Q: The target is a GntR C-terminal domain-containing protein from Actinomycetes.

Target sequence: MARVLEIRRGDGTYVTSLQPRLLFEGLGGAVELLQGDSAALGEWMEVRRLLEPAATALAATRISDEQLAEVKTHLDALREARDDVELLNVHDTAFHRAVFSATGNDTLLALPEAFSGRTLRARIWRGLVDAQAAERTLAEHEAVYRALSSRDASLSQAAALLHVSSTEQGLREHLRTENAASD

Starting minibinder: DEDEDEDDEERREAKRETYQWMVENGLAERAKEVAEEMAEQLRRANGGSDEEADEFLAQLDDLDPEELLEELIKLMLRIRRAMDDNGVSFFDLQ

Predicted starting complex, target first:
């Protein structure tokens, strides 16, 4: 879906949504078409591990009470979603967006949105058929929220690092199981 | 001065409470499991023999994740940096 740019022609009507976010959403769509490739998945996870712990640490020092409440709202919605993968994906995406938004840096926010891999997040949630694994993942999100609530940058970096690293390991395990079933 | 010291204590207390919550919710054991897998990936990427990876695994064996979660996560960060420096991730192996 090439919605990265809206360009209008006419008597001076400008591009009204030429935002980096829209450009990178189109690129994210192309990456999702390649999602079966373990190298492409690895590149996506590399972006996450470089950005998420640092962005979460930065957010911890800047987050307002209102923004923290927004993070909590999506955490609660994740818990209420049960086994609804579409709803889990929506609120997981919104959770991470709220965290990045709290940095106050729109350029930083736009990059992980382009590489969020909406289909990849949904695939991770679909792979969590074990109730313990699902509860563990929810606990990871809560640890990020609690770290942000403490407004401690190093604790927030730590919680985000654990979450990203746990997600990477879980994703690899899911893909191994998926490949074995296909054989 | 006293206000600054009080704020620092409140921050330390909140940090301690969050780590304690993580331990109570199984994240300490998860962190150790993930860190061990990271060090194993580093070792496999270097042909199954890597002095740095073996040292990380030994350090992980010595850590009690329930008592030293902050130290465990710091070690996890060091292992992650070593993986990145060597171009290693969970997705580099077949």
């Amino acid at each position: 879906m090439a919605r990265v740019l809206e360009i209008r022609r006419g008597d001076g009507t400008y591009v009204t949504s030429l935002q980096p976010r829209l450009l990178f959403e189109g690129l994210g769509g192309a990456v999702e078409l390649l999602q079966g490739d373990s190298a492409a998945l690895g590149e996506w996870m590399e972006v996450r591990r470089l950005l998420e712990p640092a962005a979460t640490a930065l957010a911890a020092t800047r987050i307002s009470d209102e923004q923290l409440a927004e993070v909590k709202t999506h955490l609660d919605a994740l818990r209420e979603a049960r086994d609804d993968v579409e709803l889990l994906n929506v609120h997981d995406t919104a959770f991470h967006r709220a965290v990045f938004s709290a940095t106050g840096n729109d350029t930083l926010l736009a990059l992980p949105e382009a590489f969020s891999g909406r289909t990849l997040r949904a695939r991770i949630w679909r792979g969590l058929v074990d109730a313990q694994a699902a509860e563990r993942t929810l606990a990871e999100h809560e640890a990020v929220y609690r770290a942000l609530s403490s407004r401690d940058a190093s604790l927030s970096q730590a919680a985000a690092l654990l979450h990203v690293s746990s997600t990477e390991q879980g994703l690899r395990e899911h893909l191994r199981t998926e490949n074995a079933a296909s054989d | 001065d006293e206000d600054e010291d009080e704020d620092d204590e409140e921050r330390r207390e909140a940090k301690r409470e969050t780590y304690q919550w993580m331990v109570e919710n199984g994240l300490a054991e998860r962190a150790k499991e993930v860190a061990e897998e990271m060090a194993e990936q580093l070792r496999r990427a270097n042909g199954g023999s890597d002095e740095e990876a073996d040292e990380f695994l030994a350090q992980l064996d010595d850590l009690d994740p329930e008592e030293l979660l902050e130290e465990l996560i710091k070690l996890m960060l060091r292992i992650r940096r070593a993986m990145d420096d060597n171009g290693v991730s969970f997705f580099d192996l077949q």

All structures and binding effects here are computed, and only experiments could confirm them.

The first mutation is W21F, in binder helix 1, where tryptophan lies against target A139, E142, A143 and R146. Is there any binding penalty?

A: None; it's a predicted gain, and W21F becomes the baseline. Phenylalanine keeps those neighbours, while binder T18 gains a hydrogen bond to the backbone of target R146, though a few other contacts are lost. The smaller ring may let the helix settle closer.

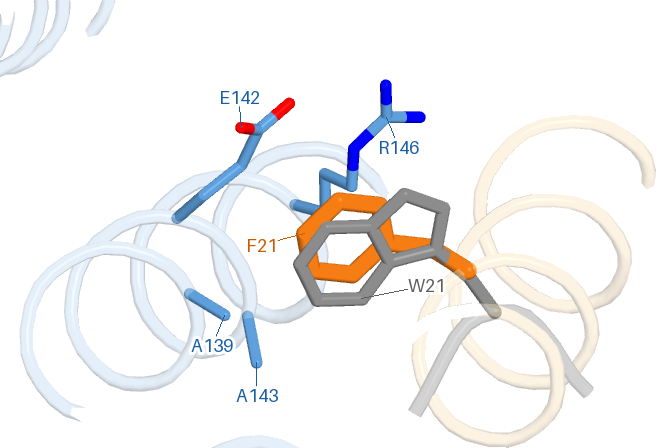
W21F beside target A139, E142, A143 and R146, with the old side chain gray, the new one orange and target residues blue. Here and below, any dashes link polar atoms that lie close in one sampled model; some don't hold up in repeat predictions, and the text doesn't count them.

Q: F91, in the binder's tail loop, touches target L41, G42, L171, R172 and L175. Is F91W an improvement?

A: No, it's predicted to be on par, so the baseline stays. The pose shifts and tryptophan lies against target S38, A39 and G42, apparently trading one resting place for another.

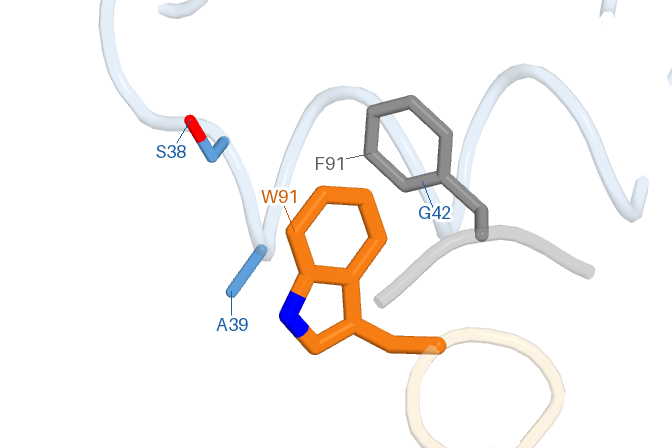
F91W with target S38, A39 and G42, the old binder laid onto the new pose.

Q: A31, in binder helix 2, rests on target L162. How does A31L compare?

A: It's expected to bind comparably and isn't kept. Leucine meets the same residue, while neighbouring binder V34 loses touch with it, so the added bulk seems merely to redistribute the packing.

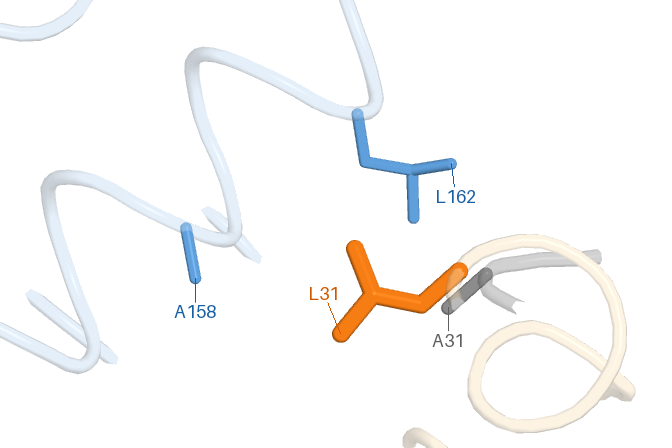
A31L with target A158 and L162.

Q: In binder helix 1, R11 touches target S150 and R151, and K15 forms a salt bridge with target D152. Any penalty from R11F with K15L?

A: Yes, a large predicted penalty, and both are dropped. The variant has no reliable pose, so its contacts are unknown. Leucine cannot form the salt bridge, and two greasy side chains may suit this polar patch poorly, but their effects can't be separated.

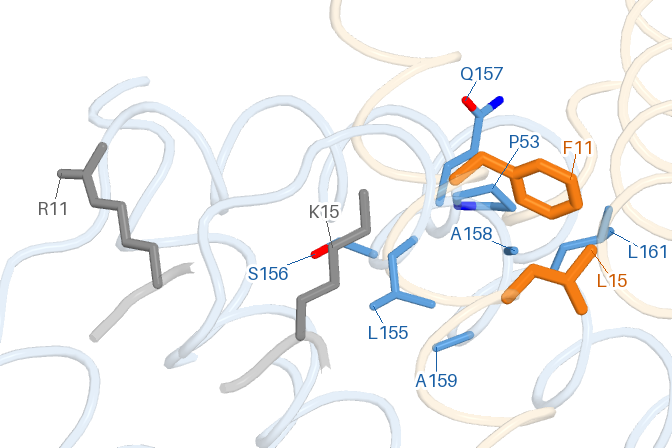
R11F and K15L laid onto the earlier design's pose, with target P53, L155 to A159 and L161.

Q: Binder R11 sits by target S150 and close to the like charge of R151. Is R11Q an improvement?

A: No, predicted binding is about level, and arginine stays. Glutamine only grazes those residues. Any relief from repulsion may be offset by lost packing.

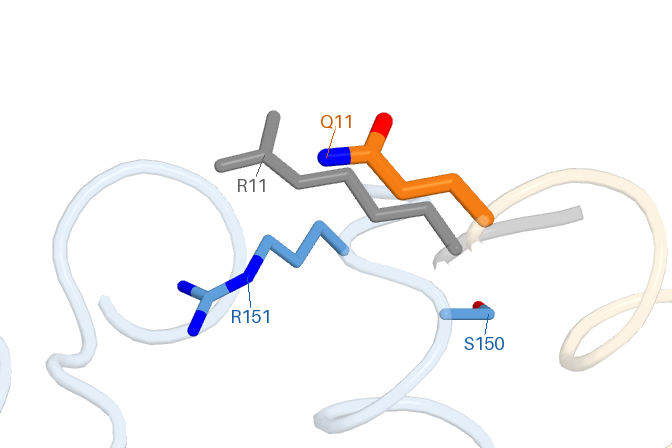
R11Q with target S150 and R151.

Q: R30, in binder helix 2, touches target R136 and hydrogen-bonds to S166 and Q169. Binder F90, in the tail, lies on target S165 and E168, with a backbone hydrogen bond to R172. How does R30N with F90Y compare?

A: It's predicted to bind far worse, and neither is kept. The pose shifts, asparagine makes only glancing contacts, and tyrosine just brushes target L50. Asparagine is probably too short for arginine's hydrogen bonds, though either mutation could be responsible.

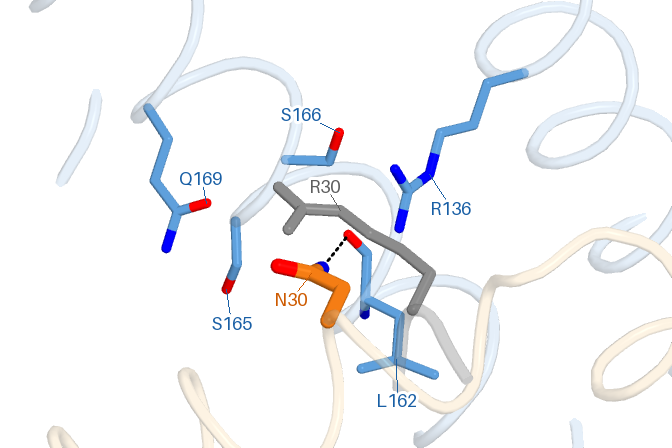
R30N with target R136, L162, S165, S166 and Q169.

Q: I73, in binder helix 4, sits against target A158. Any penalty from I73H?

A: Yes, a predicted penalty, so isoleucine remains. Histidine meets target L161 instead, and binder M76 also loses A158. A polar ring is likely a poor match for this small nonpolar spot.

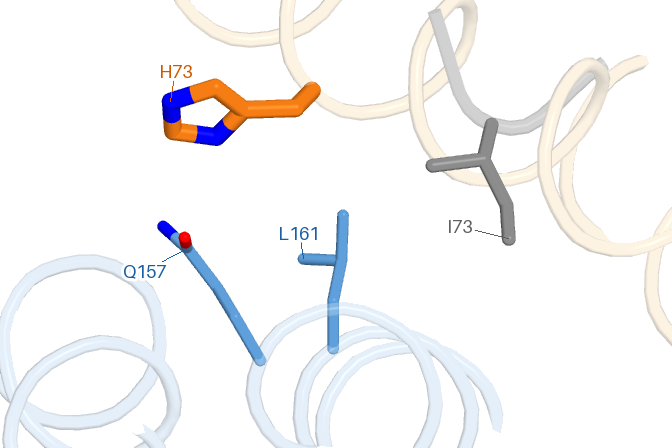
I73H with target Q157 and L161, the old binder laid onto the new pose.

Q: A14, in binder helix 1, touches target S150, and binder F90 contacts target S165, E168 and R172. Is A14L with F90M an improvement?

A: No, it's a predicted step backward, and the baseline holds. Leucine reaches target S149 as well as S150, while methionine swaps phenylalanine's partners for target Q169. Losing the ring and the backbone hydrogen bond could matter, but this pair alone can't show that.

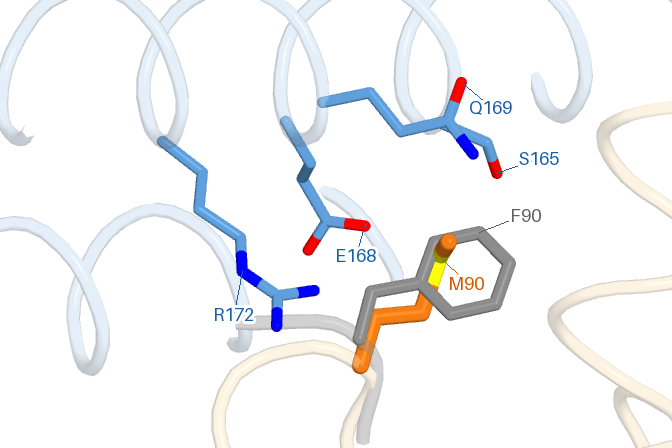
F90M with target S165, E168, Q169 and R172.

Q: Back at binder R11, beside target S150 and R151, how does R11Y compare?

A: It's expected to bind worse and is set aside. Tyrosine touches the same residues and removes the like charge, so the contacts don't explain the decline. Since glutamine is tolerated, this site may prefer a flexible polar side chain to a rigid ring.

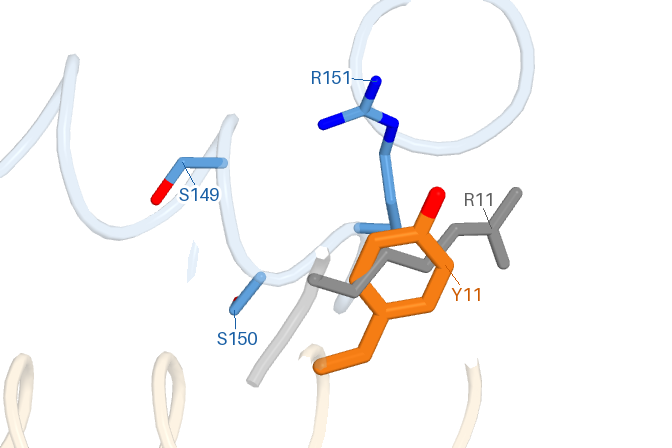
R11Y with target S149, S150 and R151.

Q: Binder I73 touches target A158, and binder F91 lies among target L41, G42, L171, R172 and L175. Any penalty from I73Y with F91W?

A: Yes, a penalty is predicted, and neither carries forward. Tryptophan keeps most of those partners and adds target M45 and E168. Tyrosine reaches target A158 and L162, but binder M76 and L77 lose A158, and binder V34 loses L162. Since F91W alone is neutral, crowding by tyrosine is the likelier cause.

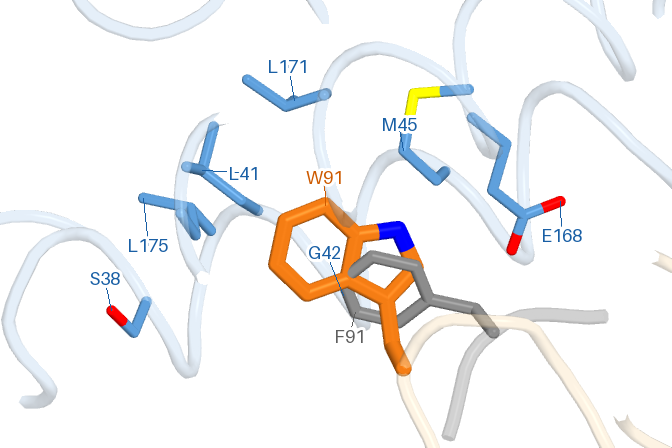
F91W with target S38, L41, G42, M45, E168, L171 and L175.

Q: Binder A14 rests on target S150. Is A14L by itself an improvement?

A: No, it's computed to be on par, so alanine stays. Leucine simply touches the same serine, which offers little nonpolar surface. This points to F90M, or the combination, as the trouble in the earlier pair.

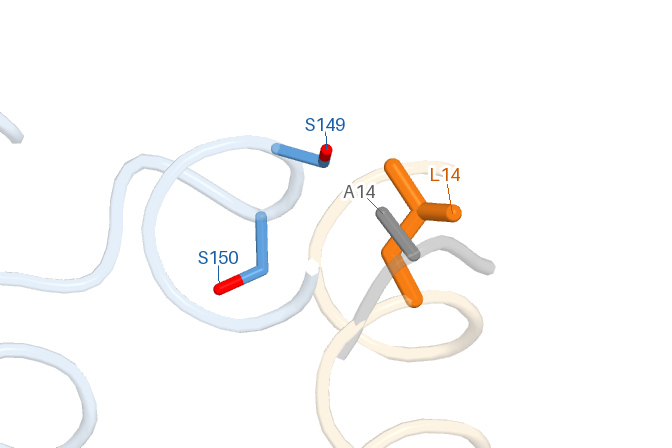
A14L with target S149 and S150.

Q: Binder F90 lies on target S165 and E168 and bonds to R172 through its backbone. How does F90W compare?

A: Predicted binding is comparable, and the baseline is unchanged. Tryptophan keeps target S165 and E168 and adds R49 and L161, but loses the hydrogen bond. Broader packing may make up for that loss.

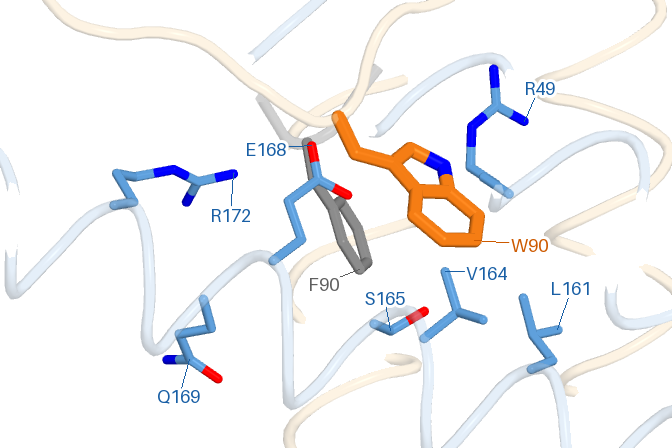
F90W with target R49, L161, V164, S165, E168, Q169 and R172.

Q: L27, in binder helix 2, sits against target A139 and E140. Any penalty from L27S?

A: Yes, a large one in the predictions, so leucine stays. Serine leaves both partners and only skims target L162, and the pose shifts. Leucine's nonpolar bulk probably seats this helix, which a small polar side chain cannot do.

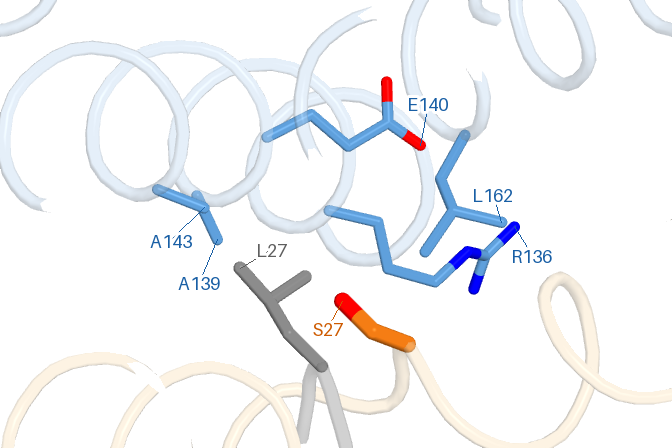
L27S with target R136, A139, E140, A143 and L162.

Q: Binder K15 has its salt bridge to target D152, and L93, in the binder's tail, touches target S38 and L175. Is K15E with L93I an improvement?

A: No, it's a big predicted step backward, and both are discarded. Glutamate touches target L155 but puts a negative charge beside D152, while isoleucine makes no lasting contact. Turning attraction into repulsion is a plausible cause, though the tail may contribute.

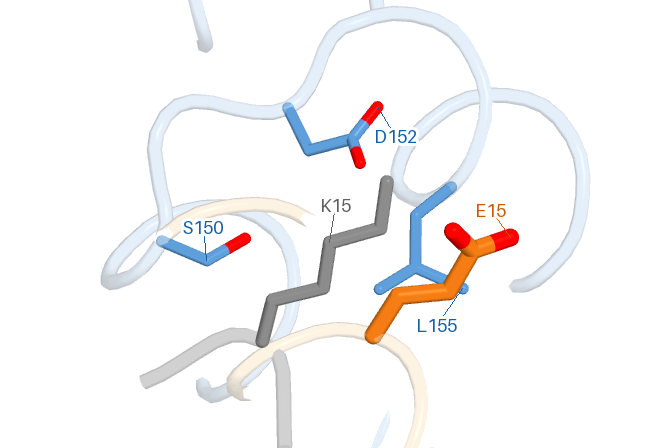
K15E with target S150, D152 and L155.

Q: Binder I73 touches target A158, and Q94, at the binder's very end, grazes target R176. How does I73L with Q94N compare?

A: It's predicted to bind better, and both mutations join the baseline. Leucine stays on target A158, asparagine has no stable contact, and binder M22 regains target A143. That last contact also appears in poorer variants, so it hardly explains the gain. Leucine may fit more comfortably and generally favors helices, but neither mutation is tested alone.

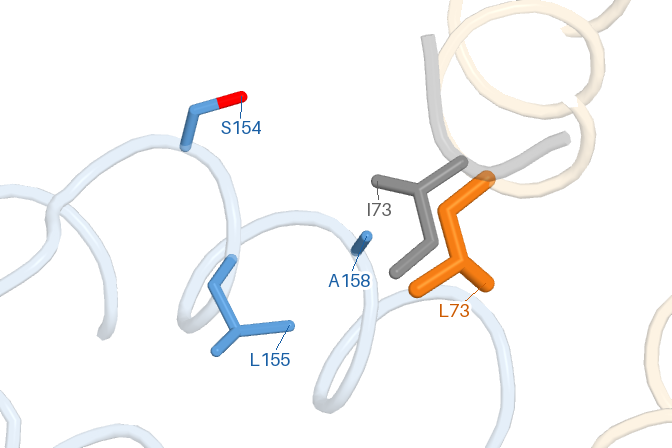
I73L with target S154, L155 and A158.

Q: Which design is best overall?

A: The one carrying W21F, I73L and Q94N, which has a confidently modelled interface and is predicted to bind better than the start.

Final sequence: DEDEDEDDEERREAKRETYQFMVENGLAERAKEVAEEMAEQLRRANGGSDEEADEFLAQLDDLDPEELLEELLKLMLRIRRAMDDNGVSFFDLN

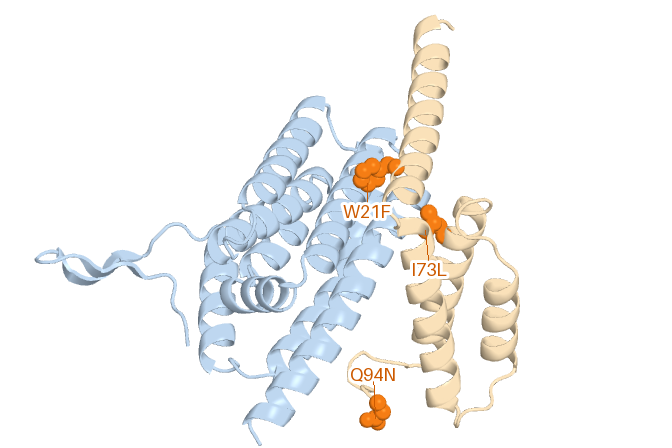
The whole final complex, with the target pale blue, the binder pale orange and side chains that differ from the start as orange spheres.

Q: What does this target want from a binder?

A: The predictions favor nonpolar packing along its helices, bordered by polar contacts. At binder position 21, phenylalanine is preferred to tryptophan against target A139, E142, A143 and R146, and position 27 needs leucine-like bulk against target A139 and E140. Binder position 73 suits an aliphatic side chain on target A158, where it packs alongside binder M76 and L77.

At the edges, the predictions favor keeping binder K15 opposite target D152, and binder R30 within reach of target S166 and Q169, although both are only tested in paired mutations. Binder D84 pairs with target R49 in both the starting and final designs, but is never varied. Phenylalanine and tryptophan do equally well at binder positions 90 and 91, and enlarging binder A14 or A31 to leucine brings no predicted benefit.

On the binder, the changes to avoid are a small polar residue at 27, polar rings at 73, tyrosine at 11 and, probably, loss or reversal of the positive charge at 15.